The site on this target, a MucB/RseB C-terminal domain-containing protein from the Pseudomonas syringae group, poses a problem of mixed chemistry. Its exposed strands set hydrophobic side chains among arginines, acids and small hydroxyl groups, so a binder must cover greasy surface without stranding the polar groups beside it.

Target sequence: MAWHSDWLPPGFEVSSSSVRKDPATQSSVTRLMYGDGLAQFSVFVEVVKGASSSDIRTQLGPTVAVSRRLTTPQGDMMVTVVGEGPMGTAERIALSMRNDETPVKK

Starting 81-residue minibinder: MKFTEEEKEELKKLFEKYKKKHPRLIGILNILEFFVEDGTDEELKAYMALVKEEIKTDPSFSEEEISVLKEVIEKIESFLN

Here is the predicted structure of the unmutated complex.
């Protein structure tokens, strides 16, 4: 599985990537961690099941959390970004999530 | 280390119980589990704040689902102190 963000703040690189599969439900969640050695964003990607709310965001002190629903060739995905930084950075990371699976041109 | 091994195990059992009963909650519970195991207190608190806002704004959550999420969050918060 090759989820990644097409955009990151300057100096940020992927520091880890993992997938957890829940055997009882056959669901999976992908976690990516992006950081610059000081601050980090955790990014979660999951398949959306059923009706779900649209964009939600919150900030608790310096830490922001956003949840965005994306329509992708792999289906509807829920992307959650949590980390220190401006809300707009977290939102841009969420909206820039891509899968390396060959894009469907037609 | 913000949670003892006993606290992590107790939360893990609670997460497994509610994932089986409530398919719509599986995504939220999976992320909570990640943060309990490998997140900062600040990340976990911010995500729980996001979940609290989500249940207020998404009319598709049942009262039972809301009650489960509030119970889980309260349990986590009890261990954070």

All structures and binding effects here are computed, not measured, and may be mistaken. The binder meets the site mainly through its second and third helices. Each candidate mutates the baseline, the best design so far, and is compared with it.

The first candidate changes F to L at position 35, and the predicted effect on binding is an improvement. In the second helix, F35 lies against target S42, F44 and V82, whereas leucine keeps only F44. Nearby, binder D38 gains a salt bridge to target R20 as binder E37 loses one. A smaller side chain may let the helix settle better, and L35 enters the baseline.

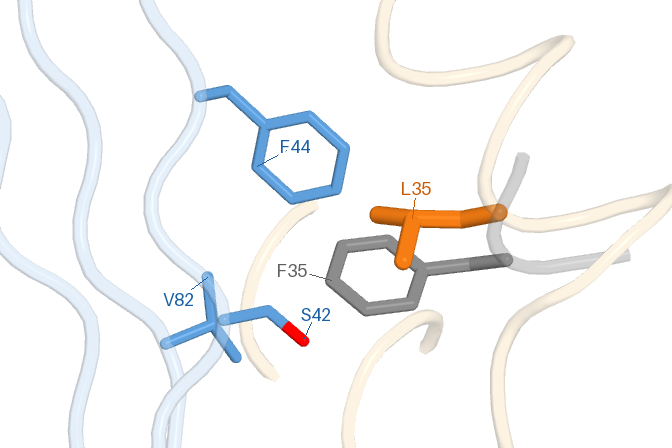
F to L at position 35 beside target S42, F44 and V82, with the old side chain gray, the new one orange and target residues blue. In every panel, a dashed line is a polar contact in that particular model; the text counts only contacts that most of the models share.

With F to M at position 34 and E to K at position 54, the binder is predicted to engage the target about as strongly as the baseline does. Methionine preserves the ring's contacts with target R20, V29, R31 and F44. In the third helix, K54 stays against target I56 and adds a hydrogen bond to S67. Neither mutation is kept.

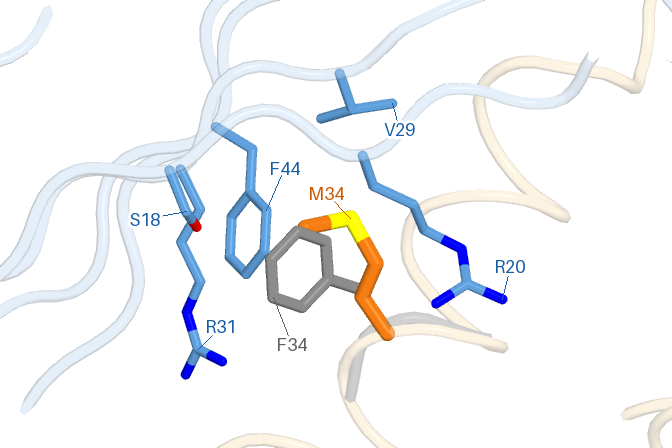
F to M at position 34, with target R20, V29, R31 and F44.

In the candidate with only E to K at position 54, the modelled hold on the target is essentially unchanged. Lysine hydrogen-bonds to target S53 and S67, but such exposed bonds may merely replace those made with water. The baseline retains E54.

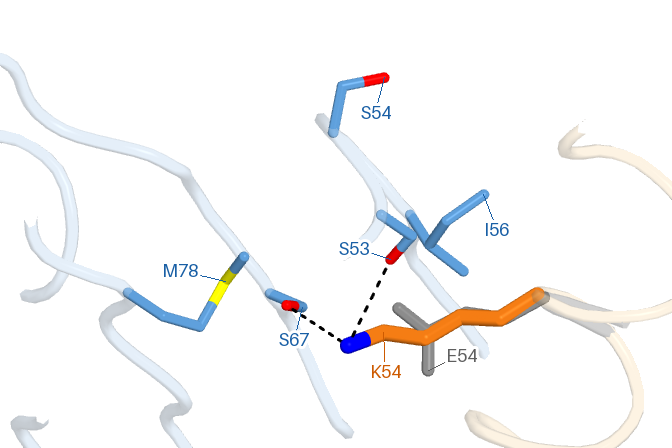
E to K at position 54, with target S53, I56 and S67.

Given L to V at position 35 and E to G at position 54, the model expects improved binding. Valine still meets target F44, while glycine all but gives up target I56. Elsewhere, binder K19 and I31 reach target T25 and V29, and binder E42 hydrogen-bonds to target T63. Smaller residues may allow the helices to reseat, though this pair alone cannot apportion credit. Both are carried forward.

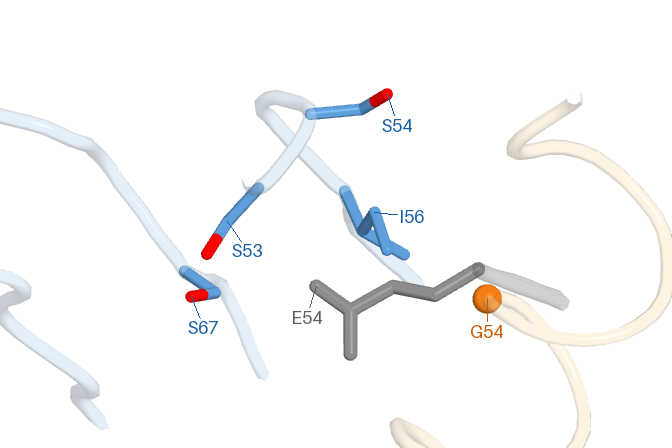
E to G at position 54, with target S53, I56 and S67.

When V reverts to L at position 35, the hold is predicted to loosen. Either residue touches target F44, but with leucine, binder I31 loses target V29 and binder E42 loses target T63. This isolates a benefit of valine, whose compactness probably permits those neighboring contacts. V35 stays.

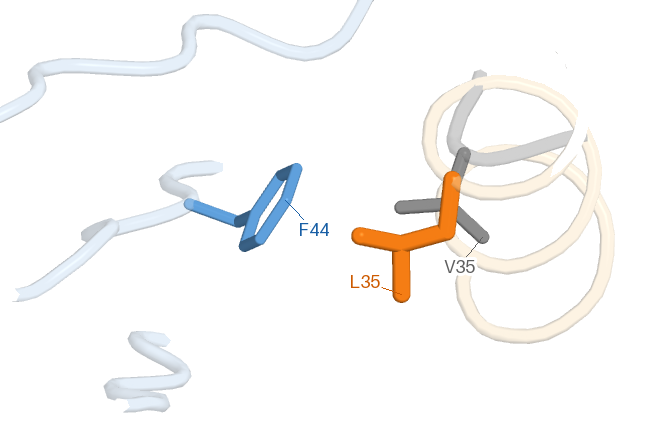
V to L at position 35, with target F44.

Changing D to E at position 38 and G to I at position 54 leaves computed binding about as it is. Position 38 trades a backbone hydrogen bond with target R31 for a salt bridge to R20. Isoleucine restores packing on target I56, while binder L50 loses target V66. Gains and losses may cancel, and the baseline stands.

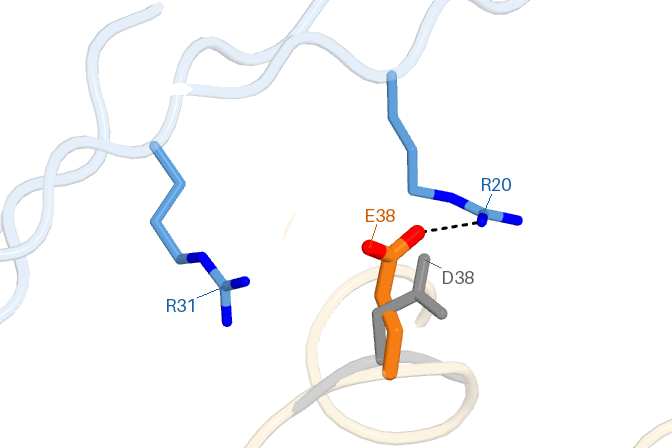
D to E at position 38, with target R20 and R31.

The predicted effect of N to L at position 30 is a reduction in binding. Asparagine hydrogen-bonds to target S27, whereas leucine only rests against D22, S27 and V29. Binder E33 also loses its salt bridge to target R20 and approaches the like-charged D22. This polar edge appears to suit an amide better than a hydrocarbon.

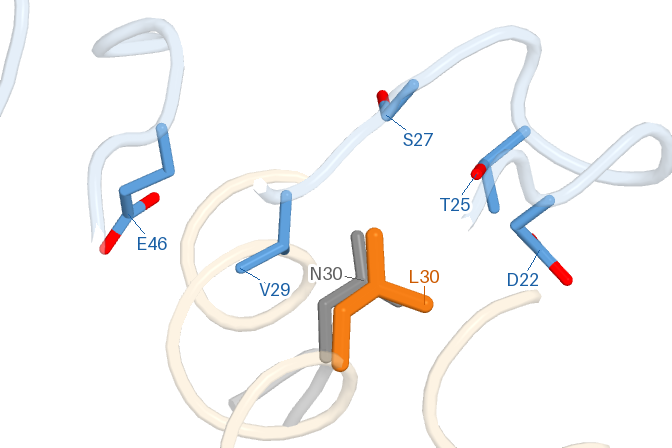
N to L at position 30, with target D22, S27 and V29.

A candidate with R to K at position 24 and L to N at position 50 is expected to engage the target less strongly than the baseline. Lysine loses the arginine's contact with target A51. L50 spans target I56, R57, T58, A65, V66 and S67; asparagine covers less, although it hydrogen-bonds to T58 and S67. Lost hydrophobic packing is a plausible cause, but neither mutation is isolated.

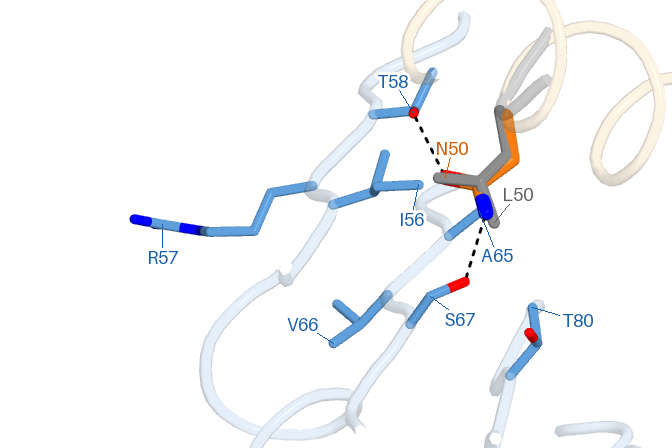
L to N at position 50, with target I56, T58, A65 and S67.

With A to Y at position 49, the modelled hold is weaker. Alanine scarcely reaches target T58 and L60, and tyrosine lies against both. However, binder L50 loses target R57 and V66, and binder E53 loses target I56, suggesting that the ring props the third helix away from its seat.

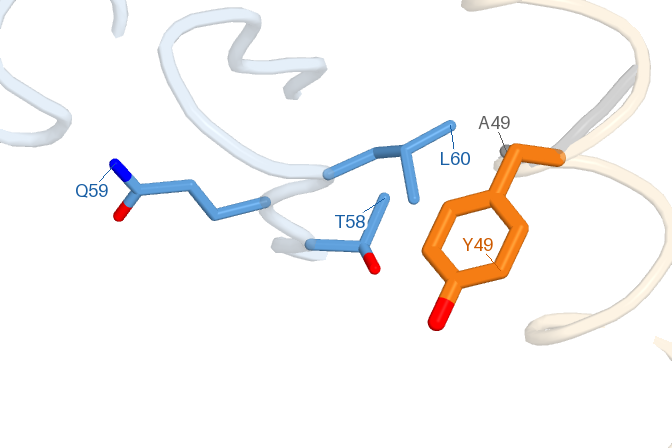
A to Y at position 49, with target T58 and L60.

Given I to P at position 31 and E to R at position 42, the model expects greatly diminished binding. Proline keeps target E46 but loses the isoleucine's contacts with V29 and F44. Arginine replaces repulsion from target E84 with a salt bridge, yet forfeits the hydrogen bond to T63. Proline, lacking a backbone NH, may also distort the second helix, although the two effects are not separated.

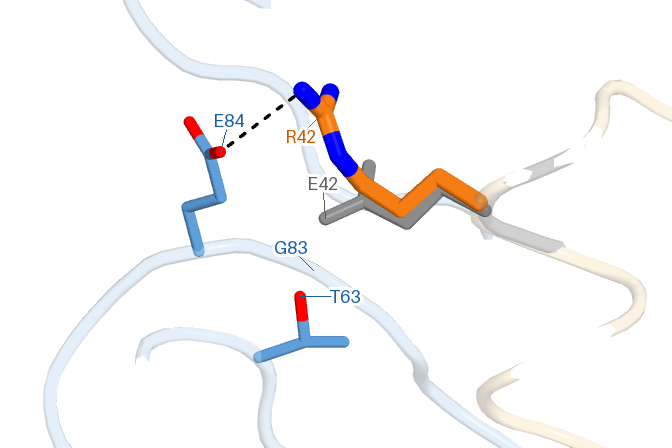
E to R at position 42, with target T63 and E84.

Once E becomes K at position 42 and A becomes F at position 46, the predicted hold loosens. Lysine pairs with target E84 but leaves T63, while phenylalanine adds T63 to the alanine's contact with V82. The lost hydrogen bond or crowding by the ring could be responsible; pairing with E84 does not rescue either candidate that tries it.

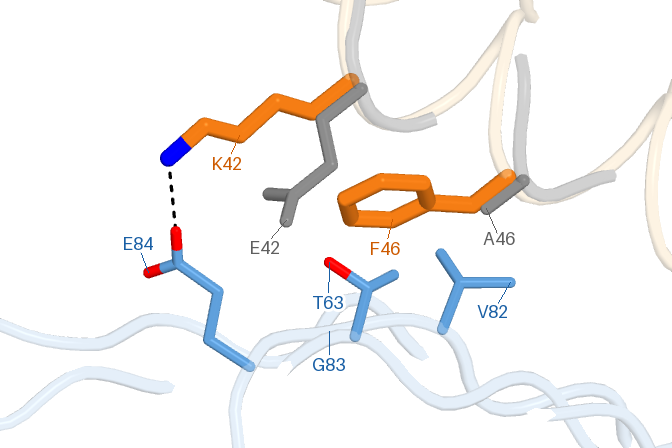
A to F at position 46 and E to K at position 42, with target T63, V82 and E84.

On its own, F to M at position 34 weakens predicted binding. Both side chains touch target R20, V29, R31 and F44, so the contacts do not explain the result. A rigid, flat ring may fit better here, although the same mutation was tolerated alongside K54 in an earlier baseline.

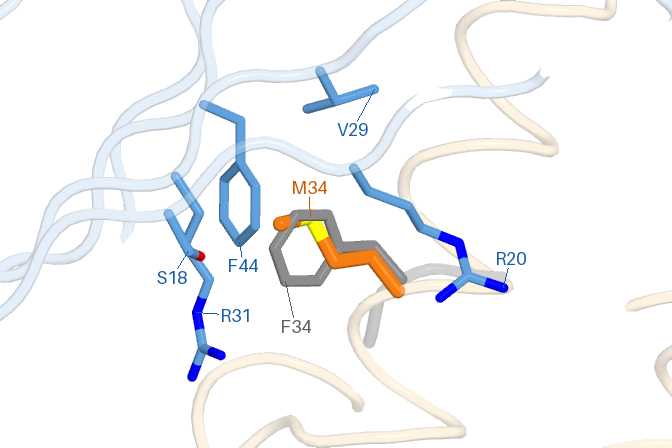
F to M at position 34, with target R20, V29, R31 and F44.

The computed effect of V to H at position 35 with E to K at position 43 is a large reduction in binding. No reliable bound arrangement emerges, so the new contacts are unknown. In the baseline, E43 forms a salt bridge with target R31 and a hydrogen bond with S42. Lysine could repel that arginine, and histidine could be too bulky and polar beside target F44.

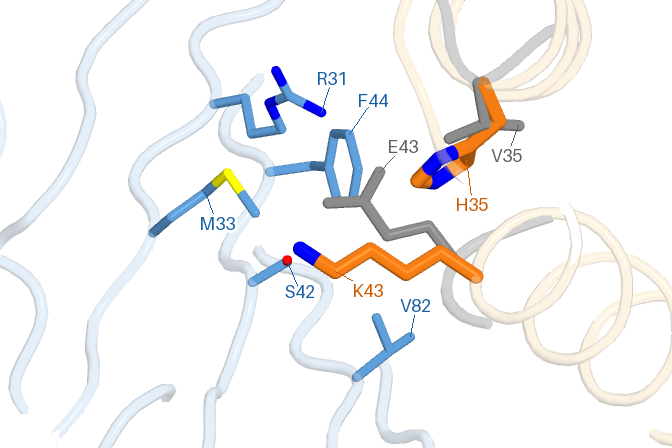
E to K at position 43 and V to H at position 35, laid onto the baseline pose with target R31, S42 and F44.

With E to Y at position 37 and E to D at position 43, the binder is predicted to engage the target less strongly. Tyrosine lies against target R20, as glutamate does. Aspartate keeps the hydrogen bond to target S42 but loses R31 and F44, and binder E42 leaves target T63. The shorter acid may lack the necessary reach, though tyrosine could contribute.

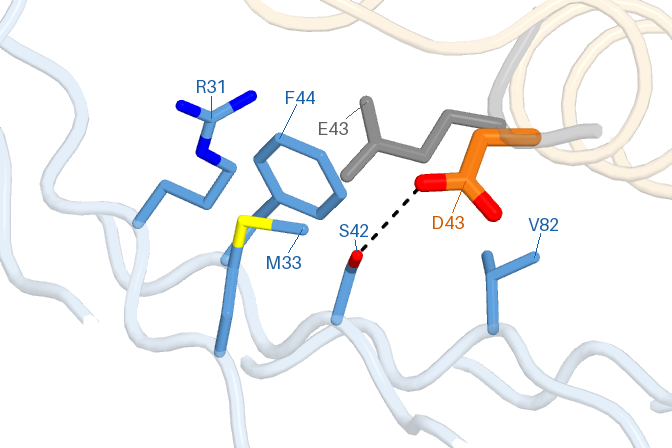
E to D at position 43, with target R31, S42, F44 and V82.

In the candidate with G to K at position 54, the expected hold is weaker. Lysine again hydrogen-bonds to target S53 and S67 and touches I56, but binder L50 loses target R57. Since lysine earlier matched glutamate, long charged side chains may both fit less well than glycine.

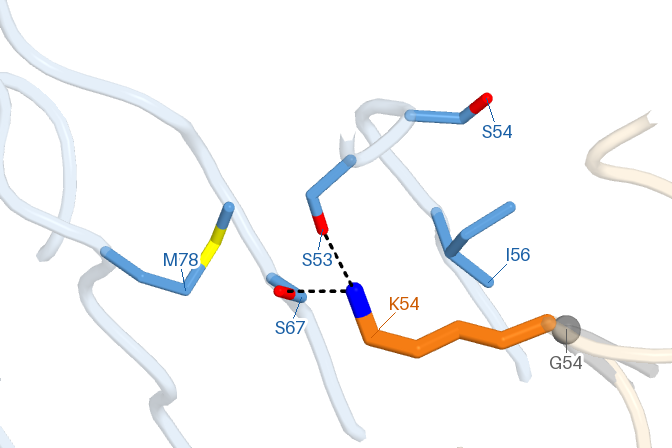
G to K at position 54, with target S53, I56 and S67.

Given E to L at position 33 and F to H at position 34, the model expects diminished binding. Leucine gives up the salt bridge to target R20. Histidine retains target R20 and R31 but loses the hydrophobic V29 and F44. Either the lost charge pair or the reduced packing could account for this.

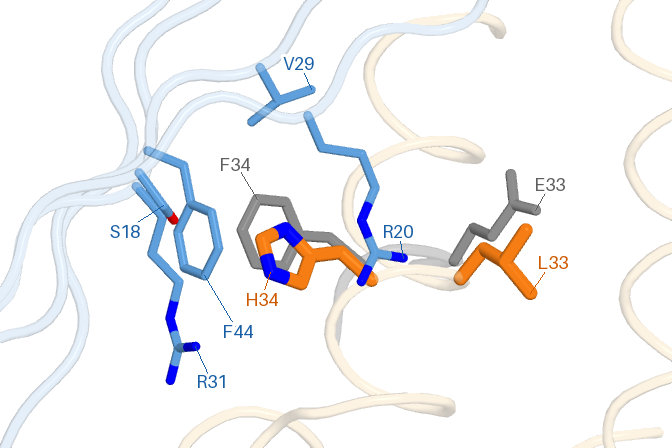
F to H at position 34 and E to L at position 33, with target R20, V29, R31 and F44.

When I becomes T at position 26, the predicted hold stays about level. Both branched side chains touch target T25, so this contact early in the second helix seems not to need a large hydrophobic group. The baseline keeps I26.

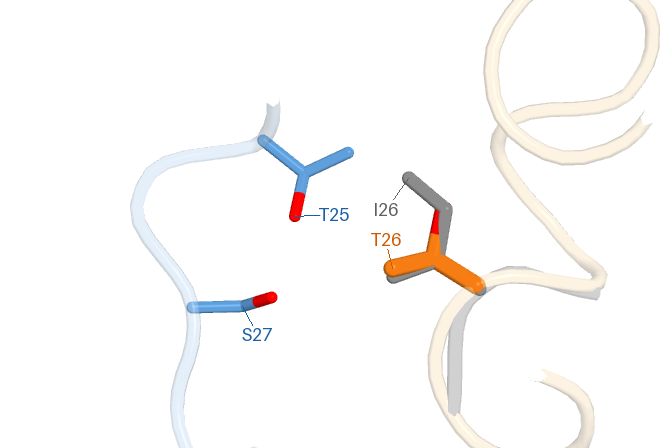
I to T at position 26, with target T25 and S27.

Changing H to F at position 22 leaves modelled binding much as it is. Neither residue at this loop position makes lasting contact with the target, which probably explains the indifference. H22 remains.

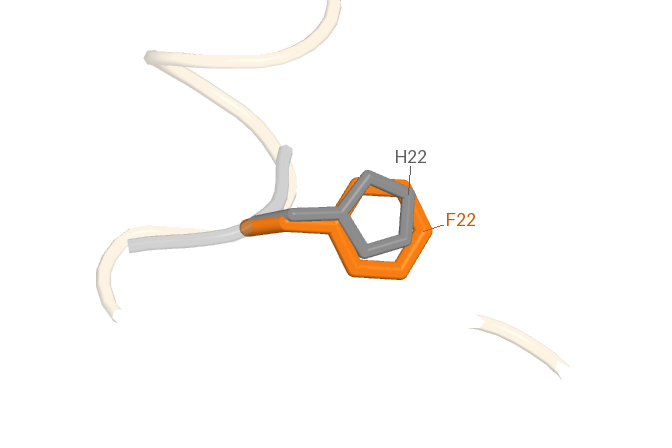
H to F at position 22, with no target residue near enough to draw.

The predicted effect of L to D at position 50 with G to K at position 54 is a large reduction in binding, and the model finds no dependable pose. K54 alone is already unfavorable in this baseline. The further loss suggests a cost of placing a charge where leucine covers target I56 and A65.

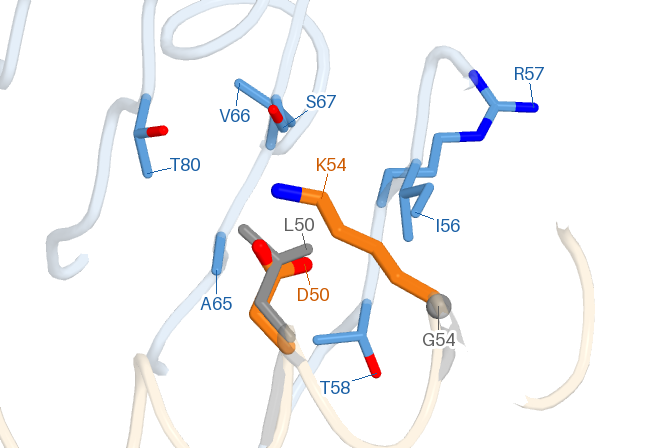
L to D at position 50 and G to K at position 54, laid onto the baseline pose with target I56, T58, A65 and S67.

The best design overall differs from the start by F to V at position 35 and E to G at position 54. It is predicted to bind far better, with a confidently modelled interface.

Final sequence: MKFTEEEKEELKKLFEKYKKKHPRLIGILNILEFVVEDGTDEELKAYMALVKEGIKTDPSFSEEEISVLKEVIEKIESFLN

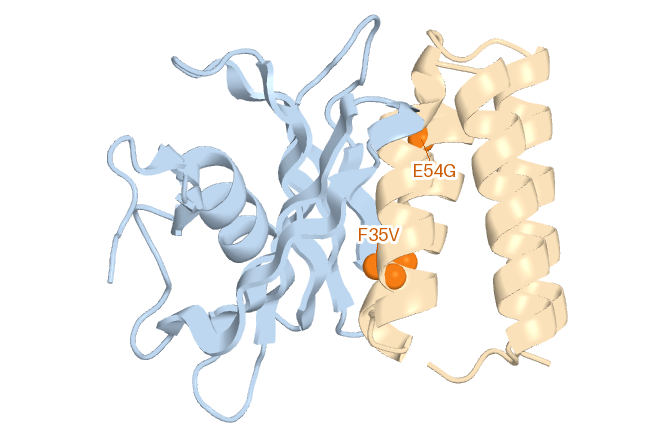
The final complex, with the target pale blue, the binder pale orange and side chains that differ from the start as orange spheres.

The predictions favor two hydrophobic anchors: binder I31 and F34 over target V29 and F44, and binder L50 across target I56 and A65. Beside them, they favor compact residues, with valine at 35, alanine at 49 and glycine at 54, although isoleucine at 54 is tolerated alongside E38. The preferred polar partners are binder N30 for target S27, E33 for R20, E42 for T63, and a full-length glutamate at 43 for R31 and S42. Evidence for positions 31, 33, 42, 43 and 50 comes from paired mutations and is less certain. Binder positions 22 and 26 appear permissive. The predictions argue against proline within the second helix, polar replacements for the anchors, a positive charge facing target R31, and added bulk that gains local contacts at its neighbors' expense.